The surface this binder covers is mostly a set of β-strands, with a loop at one edge and a short helix near the C-terminus at the other. It belongs to a BolA family transcriptional regulator from Pseudomonadota, and the binder is an antibody Fv.

Here is the target: MKAVDIEARISAGLEGAQVSVETDDEHHYFVTVIWTGFEGMAPLARQRAVYATLGDAFATGAVHALALKTWTPDQAK

And here is the starting design: VH: QVQLVESGGGVVQPGRSLRLSCAASGFTFSKKKMHWVRQAPGKGLEWVALIYYDGSEKYYADSVKGRFTISRDNSKNTVYLQVNTLRAEDTALYYCARYTLSYGEPPINVLDYWGQGTLVTVSS VL: QSVLTQPPSVSAAPGQMVTISCSGSSSNIYIGDASWYQHLPGTAPKLLIYDTDKRPSGIPDRFSGSKSGTSVTLGITGLQTGDEADYYCGTRGISHKDWVFGGGTKLTVL

This is the structural model for those sequences.
Amino acid sequence: MKAVDIEARISAGLEGAQVSVETDDEHHYFVTVIWTGFEGMAPLARQRAVYATLGDAFATGAVHALALKTWTPDQAK
Amino acid sequence: QVQLVESGGGVVQPGRSLRLSCAASGFTFSKKKMHWVRQAPGKGLEWVALIYYDGSEKYYADSVKGRFTISRDNSKNTVYLQVNTLRAEDTALYYCARYTLSYGEPPINVLDYWGQGTLVTVSS
Amino acid sequence: QSVLTQPPSVSAAPGQMVTISCSGSSSNIYIGDASWYQHLPGTAPKLLIYDTDKRPSGIPDRFSGSKSGTSVTLGITGLQTGDEADYYCGTRGISHKDWVFGGGTKLTVL
């Protein structure tokens, strides 16, 4: 998938999130998500929330892996 | 081993042009974004330009926008910087640098390999 | 001037420790993405630290990094005369359309 398509899916699922997506092969993605909704979430819960926005993309092989950074706005400043 | 070698610098008068080259080896060049970074005498590092791995996107610092053009030839493993309408403040050592994106744990997004630079001197 | 602020210089004696700060808050950067670069005179710049506190292979553990608030910090212990260099923090822009360096810090080992 193109980086913009990954960005669009995450943005649609995490309303109001600031999303940055990079890839050099359109199968592996470096993703940074800044979202107020992460407040009070442990890191694993944040990861699950991001993965949930991508639905079946892993099962179809369109996405192989994400490297994630998940921040609240205060953590990102 | 990764190697980046810049060339094409020299002494030129203001308003003239040069074409800088950076020959790359030791990695899959067509999968890497490339940057140009310069250092004026007595100054710090200043980012100049970047180009996407396929040449589809090119971005410039405001200080050079409209005067400099970055390009690449993936068949020659080479990135270029066309430096036009040179000014005294463009006098600098020009480095090329490889941008590396890693998807491992931890992930990275860094300028991990640099050349030795090519000197551009703009003087009247 | 850069959105990433570093002290212009630091100094210490061989065997001592220094820290170099890099601070910035901008809609275009995530300070947590910052990496550190060593620039020895007459050589290519060299990556020292990435992802706040990670060392590439070949970088000794006397180089360290940390983050607090809007700042990252490079720490160097057991100073050697060969550590005398300029040190830069740098990071990508959030939209992947630029790169930002701090102004650099000159380390003098006395």

Numbering runs sequentially along each chain. I call the binder's residues heavy or light, so a residue with neither label is the target's. The structures are models, and every gain, loss or tie in binding is calculated, not measured.

At the start, the heavy chain meets Glu22, Asp24 and Phe30, largely through CDR-H3. The light chain reaches Ser20, Glu22, Thr32, Ile34, Lys69, Trp71 and the C-terminal residues. Each variant is built on, and compared with, the best design so far, which I'll call the working design.

We begin in CDR-H3 with heavy I108L, and predicted binding is weaker. The isoleucine only grazes Phe30, and the leucine variant has no reliable modelled pose, so the contacts explain little. Perhaps the β-branched side chain helps shape the loop.

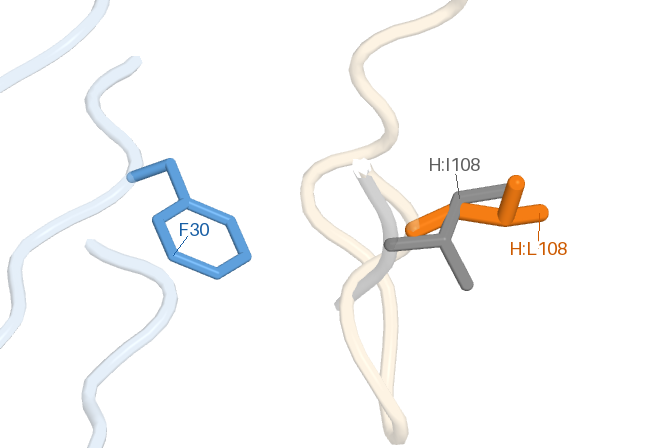
Heavy I108L beside the target's Phe30, with the old side chain in gray, the new one in orange and target residues in blue. Only one of the repeated predictions is pictured each time, with dashes for its possible hydrogen bonds; only those that persist from model to model count as bonds in the text.

Next door, heavy P107R is predicted to bind worse. The proline rests against Phe30 and Ala67, and with arginine the complex cannot be placed with confidence. A compact ring that restrains the backbone probably suits this nonpolar patch better than a long, charged chain.

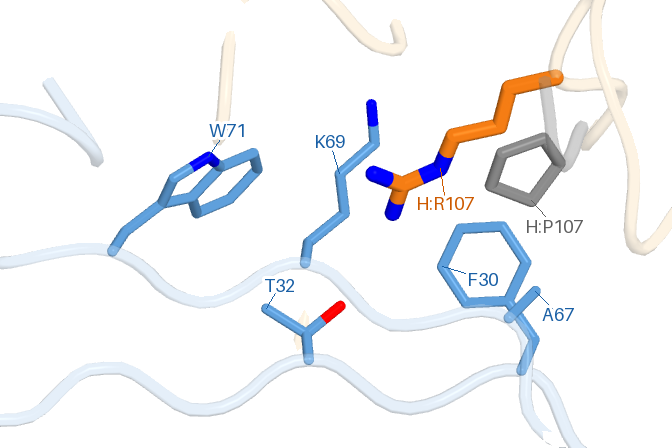
Heavy P107R with the target's Phe30, Thr32, Ala67, Lys69 and Trp71.

With light R92Y, in CDR-L3, predicted affinity falls. The arginine hydrogen-bonds to Ser20 and forms a salt bridge with Glu22, while the tyrosine variant yields no trustworthy pose. A rigid, neutral ring may be unable to reproduce the polar contacts of a flexible arginine.

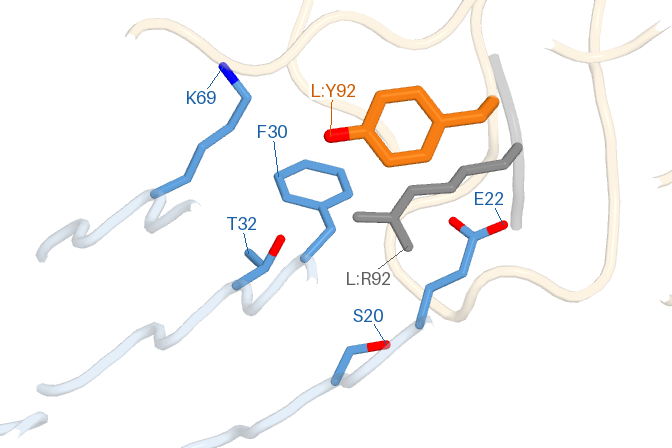
Light R92Y among the target's Ser20, Glu22, Phe30, Thr32 and Lys69.

For light D51S, in CDR-L2, the predicted effect is negative. The aspartate pairs with Lys69, as does light Asp33. The variant's pose is uncertain, but serine is shorter and uncharged, so the missing salt bridge is a likely cause.

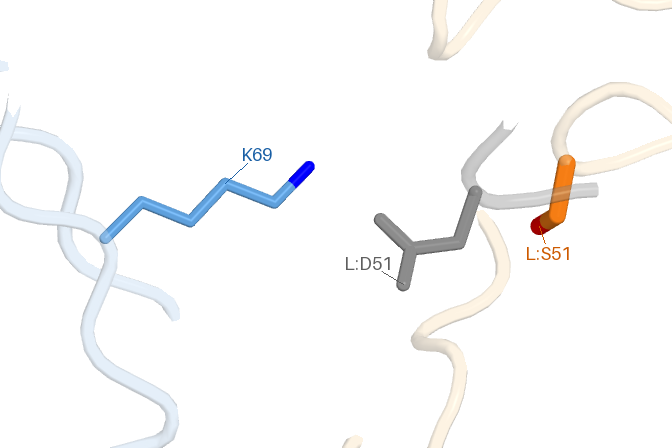
Light D51S and the target's Lys69.

Heavy Y53S + Y99T makes predicted binding much weaker. Heavy Tyr53, in CDR-H2, lies against Asp24, and heavy Tyr99, in CDR-H3, both packs on Glu22 and hydrogen-bonds to it. No dependable pose emerges. Serine and threonine keep a hydroxyl but presumably lack the reach of the rings, though we cannot divide the loss between them.

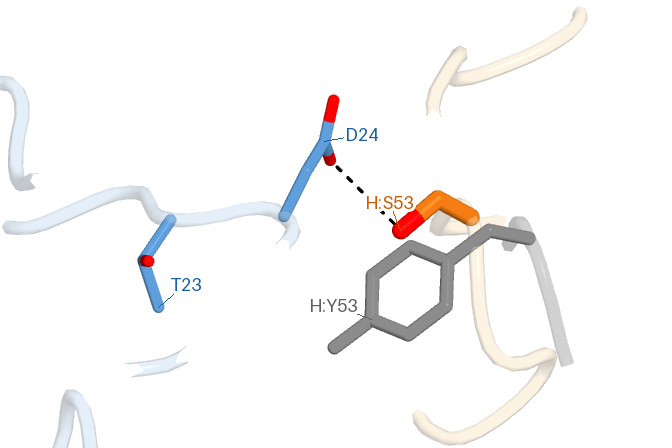
Heavy Y53S, one of the two mutations, with the target's Thr23 and Asp24.

Over in CDR-L1, light Y30V is predicted to bind better. The tyrosine touches Thr32, Ile34 and Trp71, whereas valine keeps only Trp71. Elsewhere, light Ile94 gains packing on Ile34 and heavy Lys33 on Glu22, while light Arg92 leaves Ser20 and Glu22 and now hydrogen-bonds to Thr32. The benefit may come from this resettling, since the valine's own contacts do not account for it. This becomes the working design.

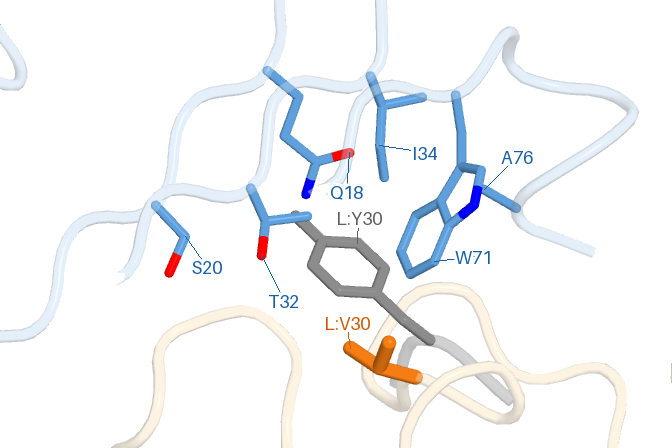
Light Y30V with the target's Gln18, Ser20, Thr32, Ile34, Trp71 and Ala76.

When we combine heavy Y103K + light R92K, predicted affinity falls sharply. Heavy Tyr103, in CDR-H3, hydrogen-bonds to both the side chain and backbone of Asp24 and packs on Asp24, His28 and Tyr29. Light Arg92 supplies its bond to Thr32. The double lysine variant has no credible pose, and by itself cannot tell us which replacement matters.

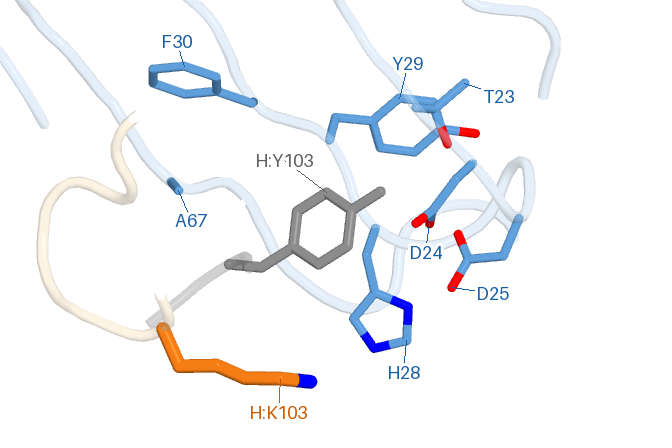
Heavy Y103K, laid onto the earlier design's pose, with the target's Thr23, Asp24, Asp25, His28, Tyr29, Phe30 and Ala67.

Light R92V gives lower predicted affinity. Valine cannot make the hydrogen bond to Thr32 and finds no lasting contact of its own. Heavy Tyr103, heavy Pro107 and light Asp33 pick up some packing, but light Asp51 loses its salt bridge to Lys69 and light Thr70, in the framework, loses Lys77. Taken with the tyrosine result, this suggests the position needs a long, flexible hydrogen-bond donor.

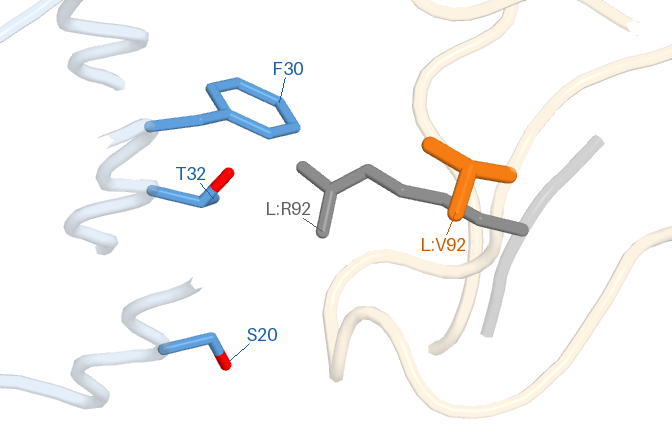
Light R92V with the target's Ser20, Phe30 and Thr32.

Back in CDR-L1, light I31Y is predicted to bind far worse. The isoleucine merely brushes Lys77, and the tyrosine variant cannot be reliably positioned. So light a contact does not explain the loss, but a large ring might crowd the target's C-terminus or distort the loop.

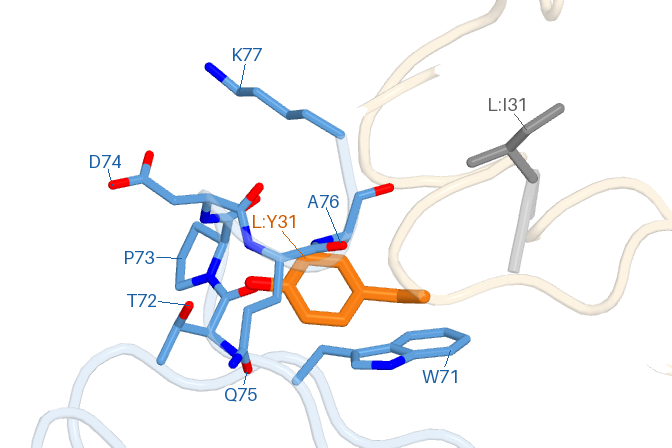
Light I31Y, laid onto the earlier design's pose, beside the target's stretch from Trp71 to Lys77.

Now take heavy Y103K alone: the predicted effect is strongly negative. The pose is again unresolved, and this mutation is enough to cause a large loss without light R92K. Lysine might look like a natural partner for Asp24, but it has no flat ring to lay against His28 and Tyr29. Charge apparently cannot replace the tyrosine's mix of packing and hydrogen bonding.

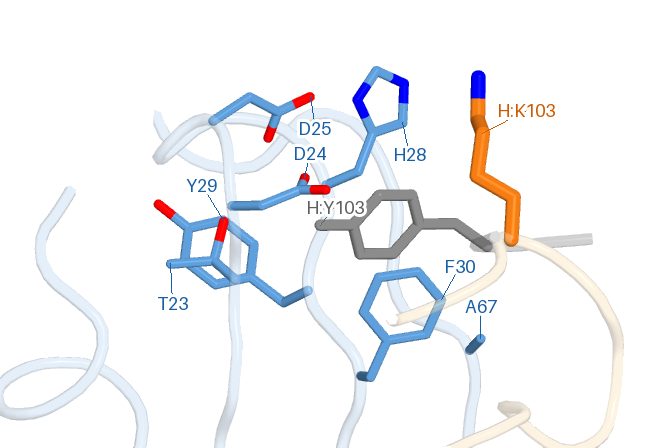
Heavy Y103K on its own, with the target's Thr23, Asp24, Asp25, His28, Tyr29, Phe30 and Ala67.

With heavy L101K + light G32L, predicted binding is far weaker. Heavy Leu101, in CDR-H3, sits against Glu22, Thr23 and Phe30, and light Gly32, in CDR-L1, just skims Lys69 and Trp71. The model settles on no convincing arrangement. One mutation puts a charge into a packed site and the other adds considerable bulk, and either could be responsible.

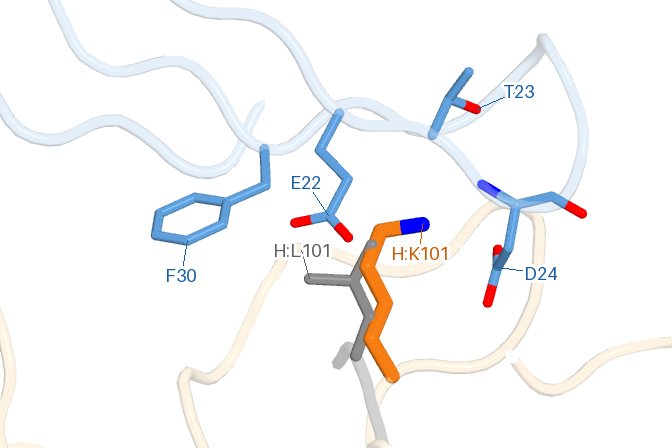
Heavy L101K, laid onto the earlier design's pose, with the target's Glu22, Thr23, Asp24 and Phe30.

Heavy G104D leaves predicted affinity essentially unchanged. Glycine and aspartate alike hardly reach Ala67, so this part of CDR-H3 seems to have room to spare. Light Ile31 gains packing on Lys77 and heavy Leu101 loses it on Thr23. The working design keeps its glycine.

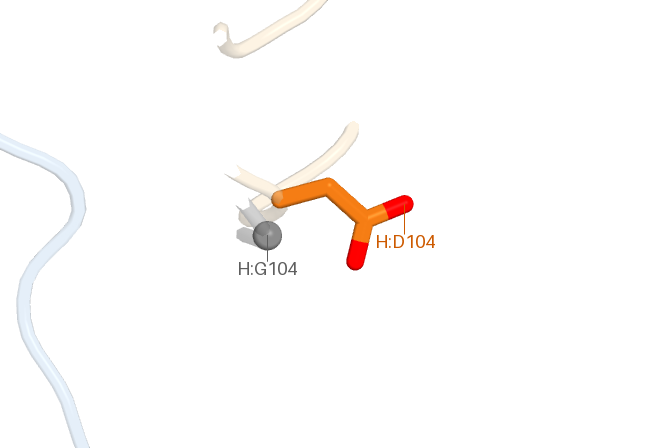
Heavy G104D, with no target residue close enough to be drawn.

For heavy Y99M, predicted affinity is lower. The tyrosine packs on Glu22 and donates a hydrogen bond to it, and the methionine variant has no well-defined pose. Methionine offers bulk without a hydroxyl, and the earlier threonine offered a hydroxyl without reach. Glu22 seems to want both.

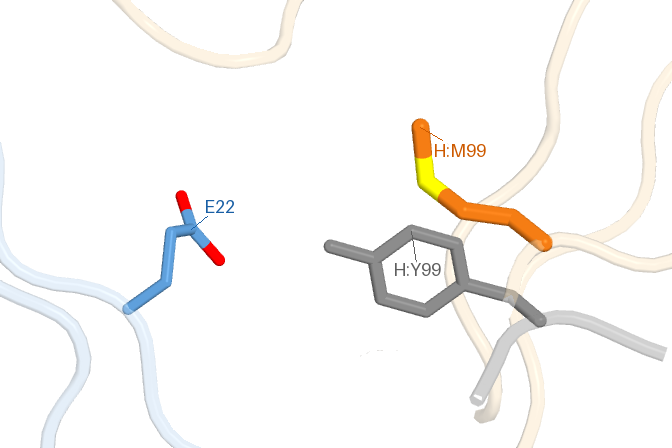
Heavy Y99M and the target's Glu22.

Predicted affinity drops steeply with heavy L101N. Asparagine is close to leucine in size, yet the leucine's packing on Glu22, Thr23 and Phe30 gives way to an uncertain pose. A polar amide is probably a poor partner for the Phe30 ring. That need for a nonpolar side chain would also fit the earlier variant with lysine here.

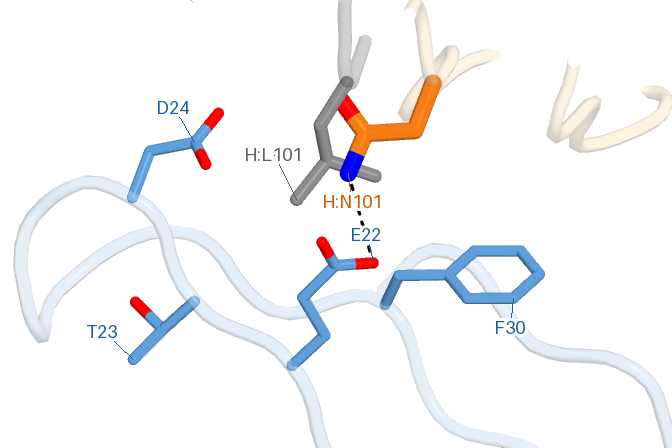
Heavy L101N with the target's Glu22, Thr23, Asp24 and Phe30.

In CDR-L3, light I94F makes predicted binding stronger. The isoleucine packs on Gln18 and Ile34, and its backbone hydrogen-bonds to Ser20. Phenylalanine retains all of that and extends the packing to Val19, Ser20 and Thr32. The broad ring appears to cover more of the neighboring strands. We carry it forward, so the working design now has light Val30 and light Phe94.

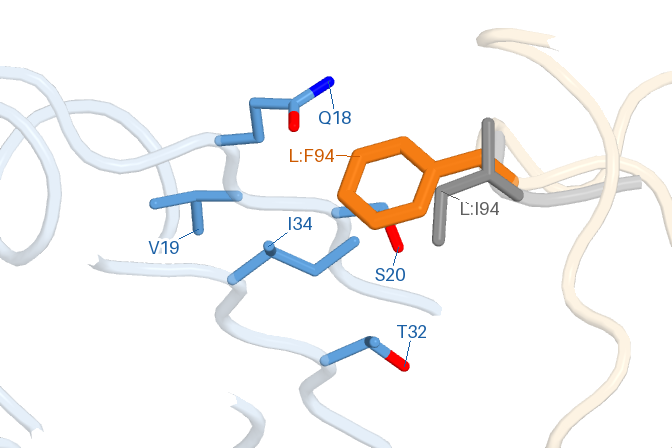
Light I94F with the target's Gln18, Val19, Ser20, Thr32 and Ile34.

The predicted effect of light G32A is about neutral. Where glycine scarcely meets Lys69 and Trp71, alanine packs on Trp71 and Ala76. The backbones of light Ala32 and light Ile31 hydrogen-bond to that of Ala76, light Val30 reaches Ala76, and light Asp33 packs on Trp71. The contacts do not explain the tie, and they remind us that a richer interface need not be a better one. The mutation is not kept.

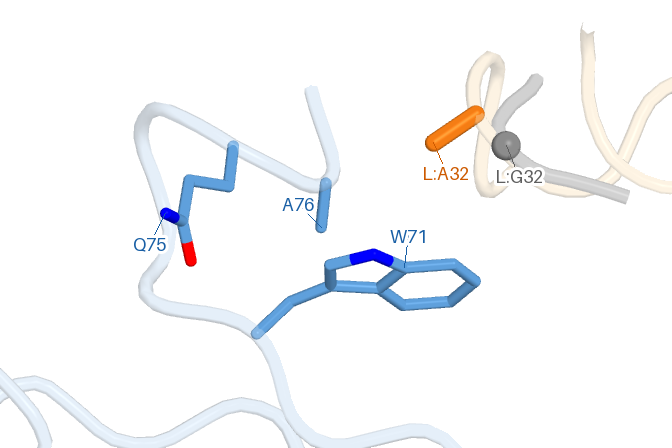
Light G32A with the target's Trp71, Gln75 and Ala76.

Heavy Y53H + Y103H is predicted to bind much worse. Heavy His53 all but loses the tyrosine's contact with Asp24. Heavy His103 still packs on His28 and Tyr29, but it gives up Phe30 and hydrogen-bonds to the backbone of Tyr29 in place of Asp24. The smaller rings both loosen their hold on Asp24, a plausible cause, though neither mutation can be singled out.

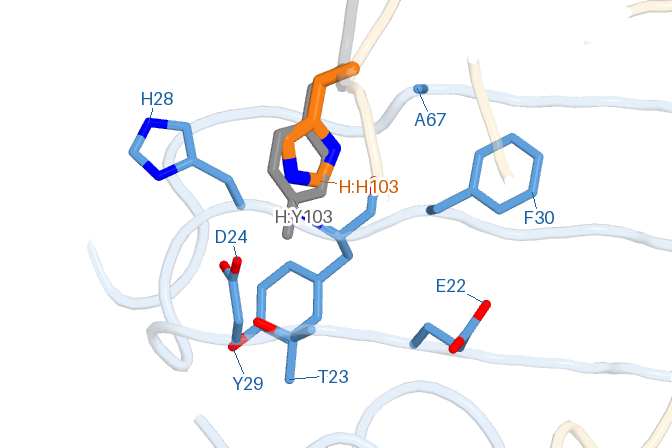
Heavy Y103H, one of the two mutations, with the target's Glu22, Thr23, Asp24, His28, Tyr29, Phe30 and Ala67.

With light V30Y + G32A, predicted affinity rises. Light Ala32 again packs on Trp71 and Ala76, with the same backbone bonds to Ala76 from it and light Ile31, and light Asp33 again rests on Trp71. Where valine touches only Trp71, the restored light Tyr30 hydrogen-bonds to Gln18 and packs on Ile34, Ala76 and Lys77, a different footing from the one it began with.

Since alanine alone makes no difference, the tyrosine appears to tip the balance. Yet valine was preferred at the start, so light Ala32, light Phe94 or both probably make the new placement possible. Both mutations are kept.

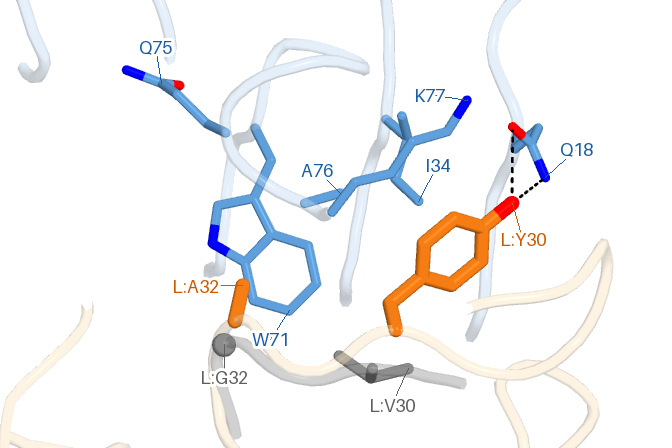
Light V30Y + G32A with the target's Gln18, Ile34, Trp71, Gln75, Ala76 and Lys77.

That gives us the best design overall: VH: QVQLVESGGGVVQPGRSLRLSCAASGFTFSKKKMHWVRQAPGKGLEWVALIYYDGSEKYYADSVKGRFTISRDNSKNTVYLQVNTLRAEDTALYYCARYTLSYGEPPINVLDYWGQGTLVTVSS VL: QSVLTQPPSVSAAPGQMVTISCSGSSSNIYIADASWYQHLPGTAPKLLIYDTDKRPSGIPDRFSGSKSGTSVTLGITGLQTGDEADYYCGTRGFSHKDWVFGGGTKLTVL

It differs from the start only by light G32A + I94F. Its interface is modelled with confidence, and its predicted binding is far stronger than the starting design's.

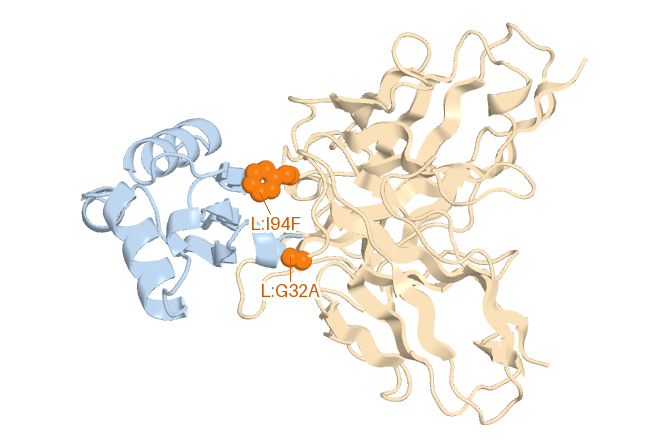
The whole final complex, with the target in pale blue, the binder in pale orange and the side chains that differ from the start as orange spheres.

So what does this target want? Around Glu22, Asp24 and Phe30, the predictions favor tyrosines at heavy 99 and 103, which pack and hydrogen-bond at once, along with nonpolar leucine at heavy 101, proline at heavy 107 and isoleucine at heavy 108. Heavy Tyr53 looks worth keeping, although it is only ever changed as part of a pair. On the light chain, they favor an acid at 51 facing Lys69, arginine at 92 reaching Thr32, and phenylalanine at 94 lying across the strands. With that phenylalanine present, they favor tyrosine at light 30 together with alanine at light 32, so that CDR-L1 meets the C-terminal helix backbone to backbone.

The predictions argue against trading those heavy-chain tyrosines for smaller or charged side chains, putting a polar residue at heavy 101, removing the charge at light 51 or 92, and placing a bulky ring at light 31. They favor keeping the heavy chain's hold intact while fitting the light chain to the strands and helix, with neighboring positions judged together.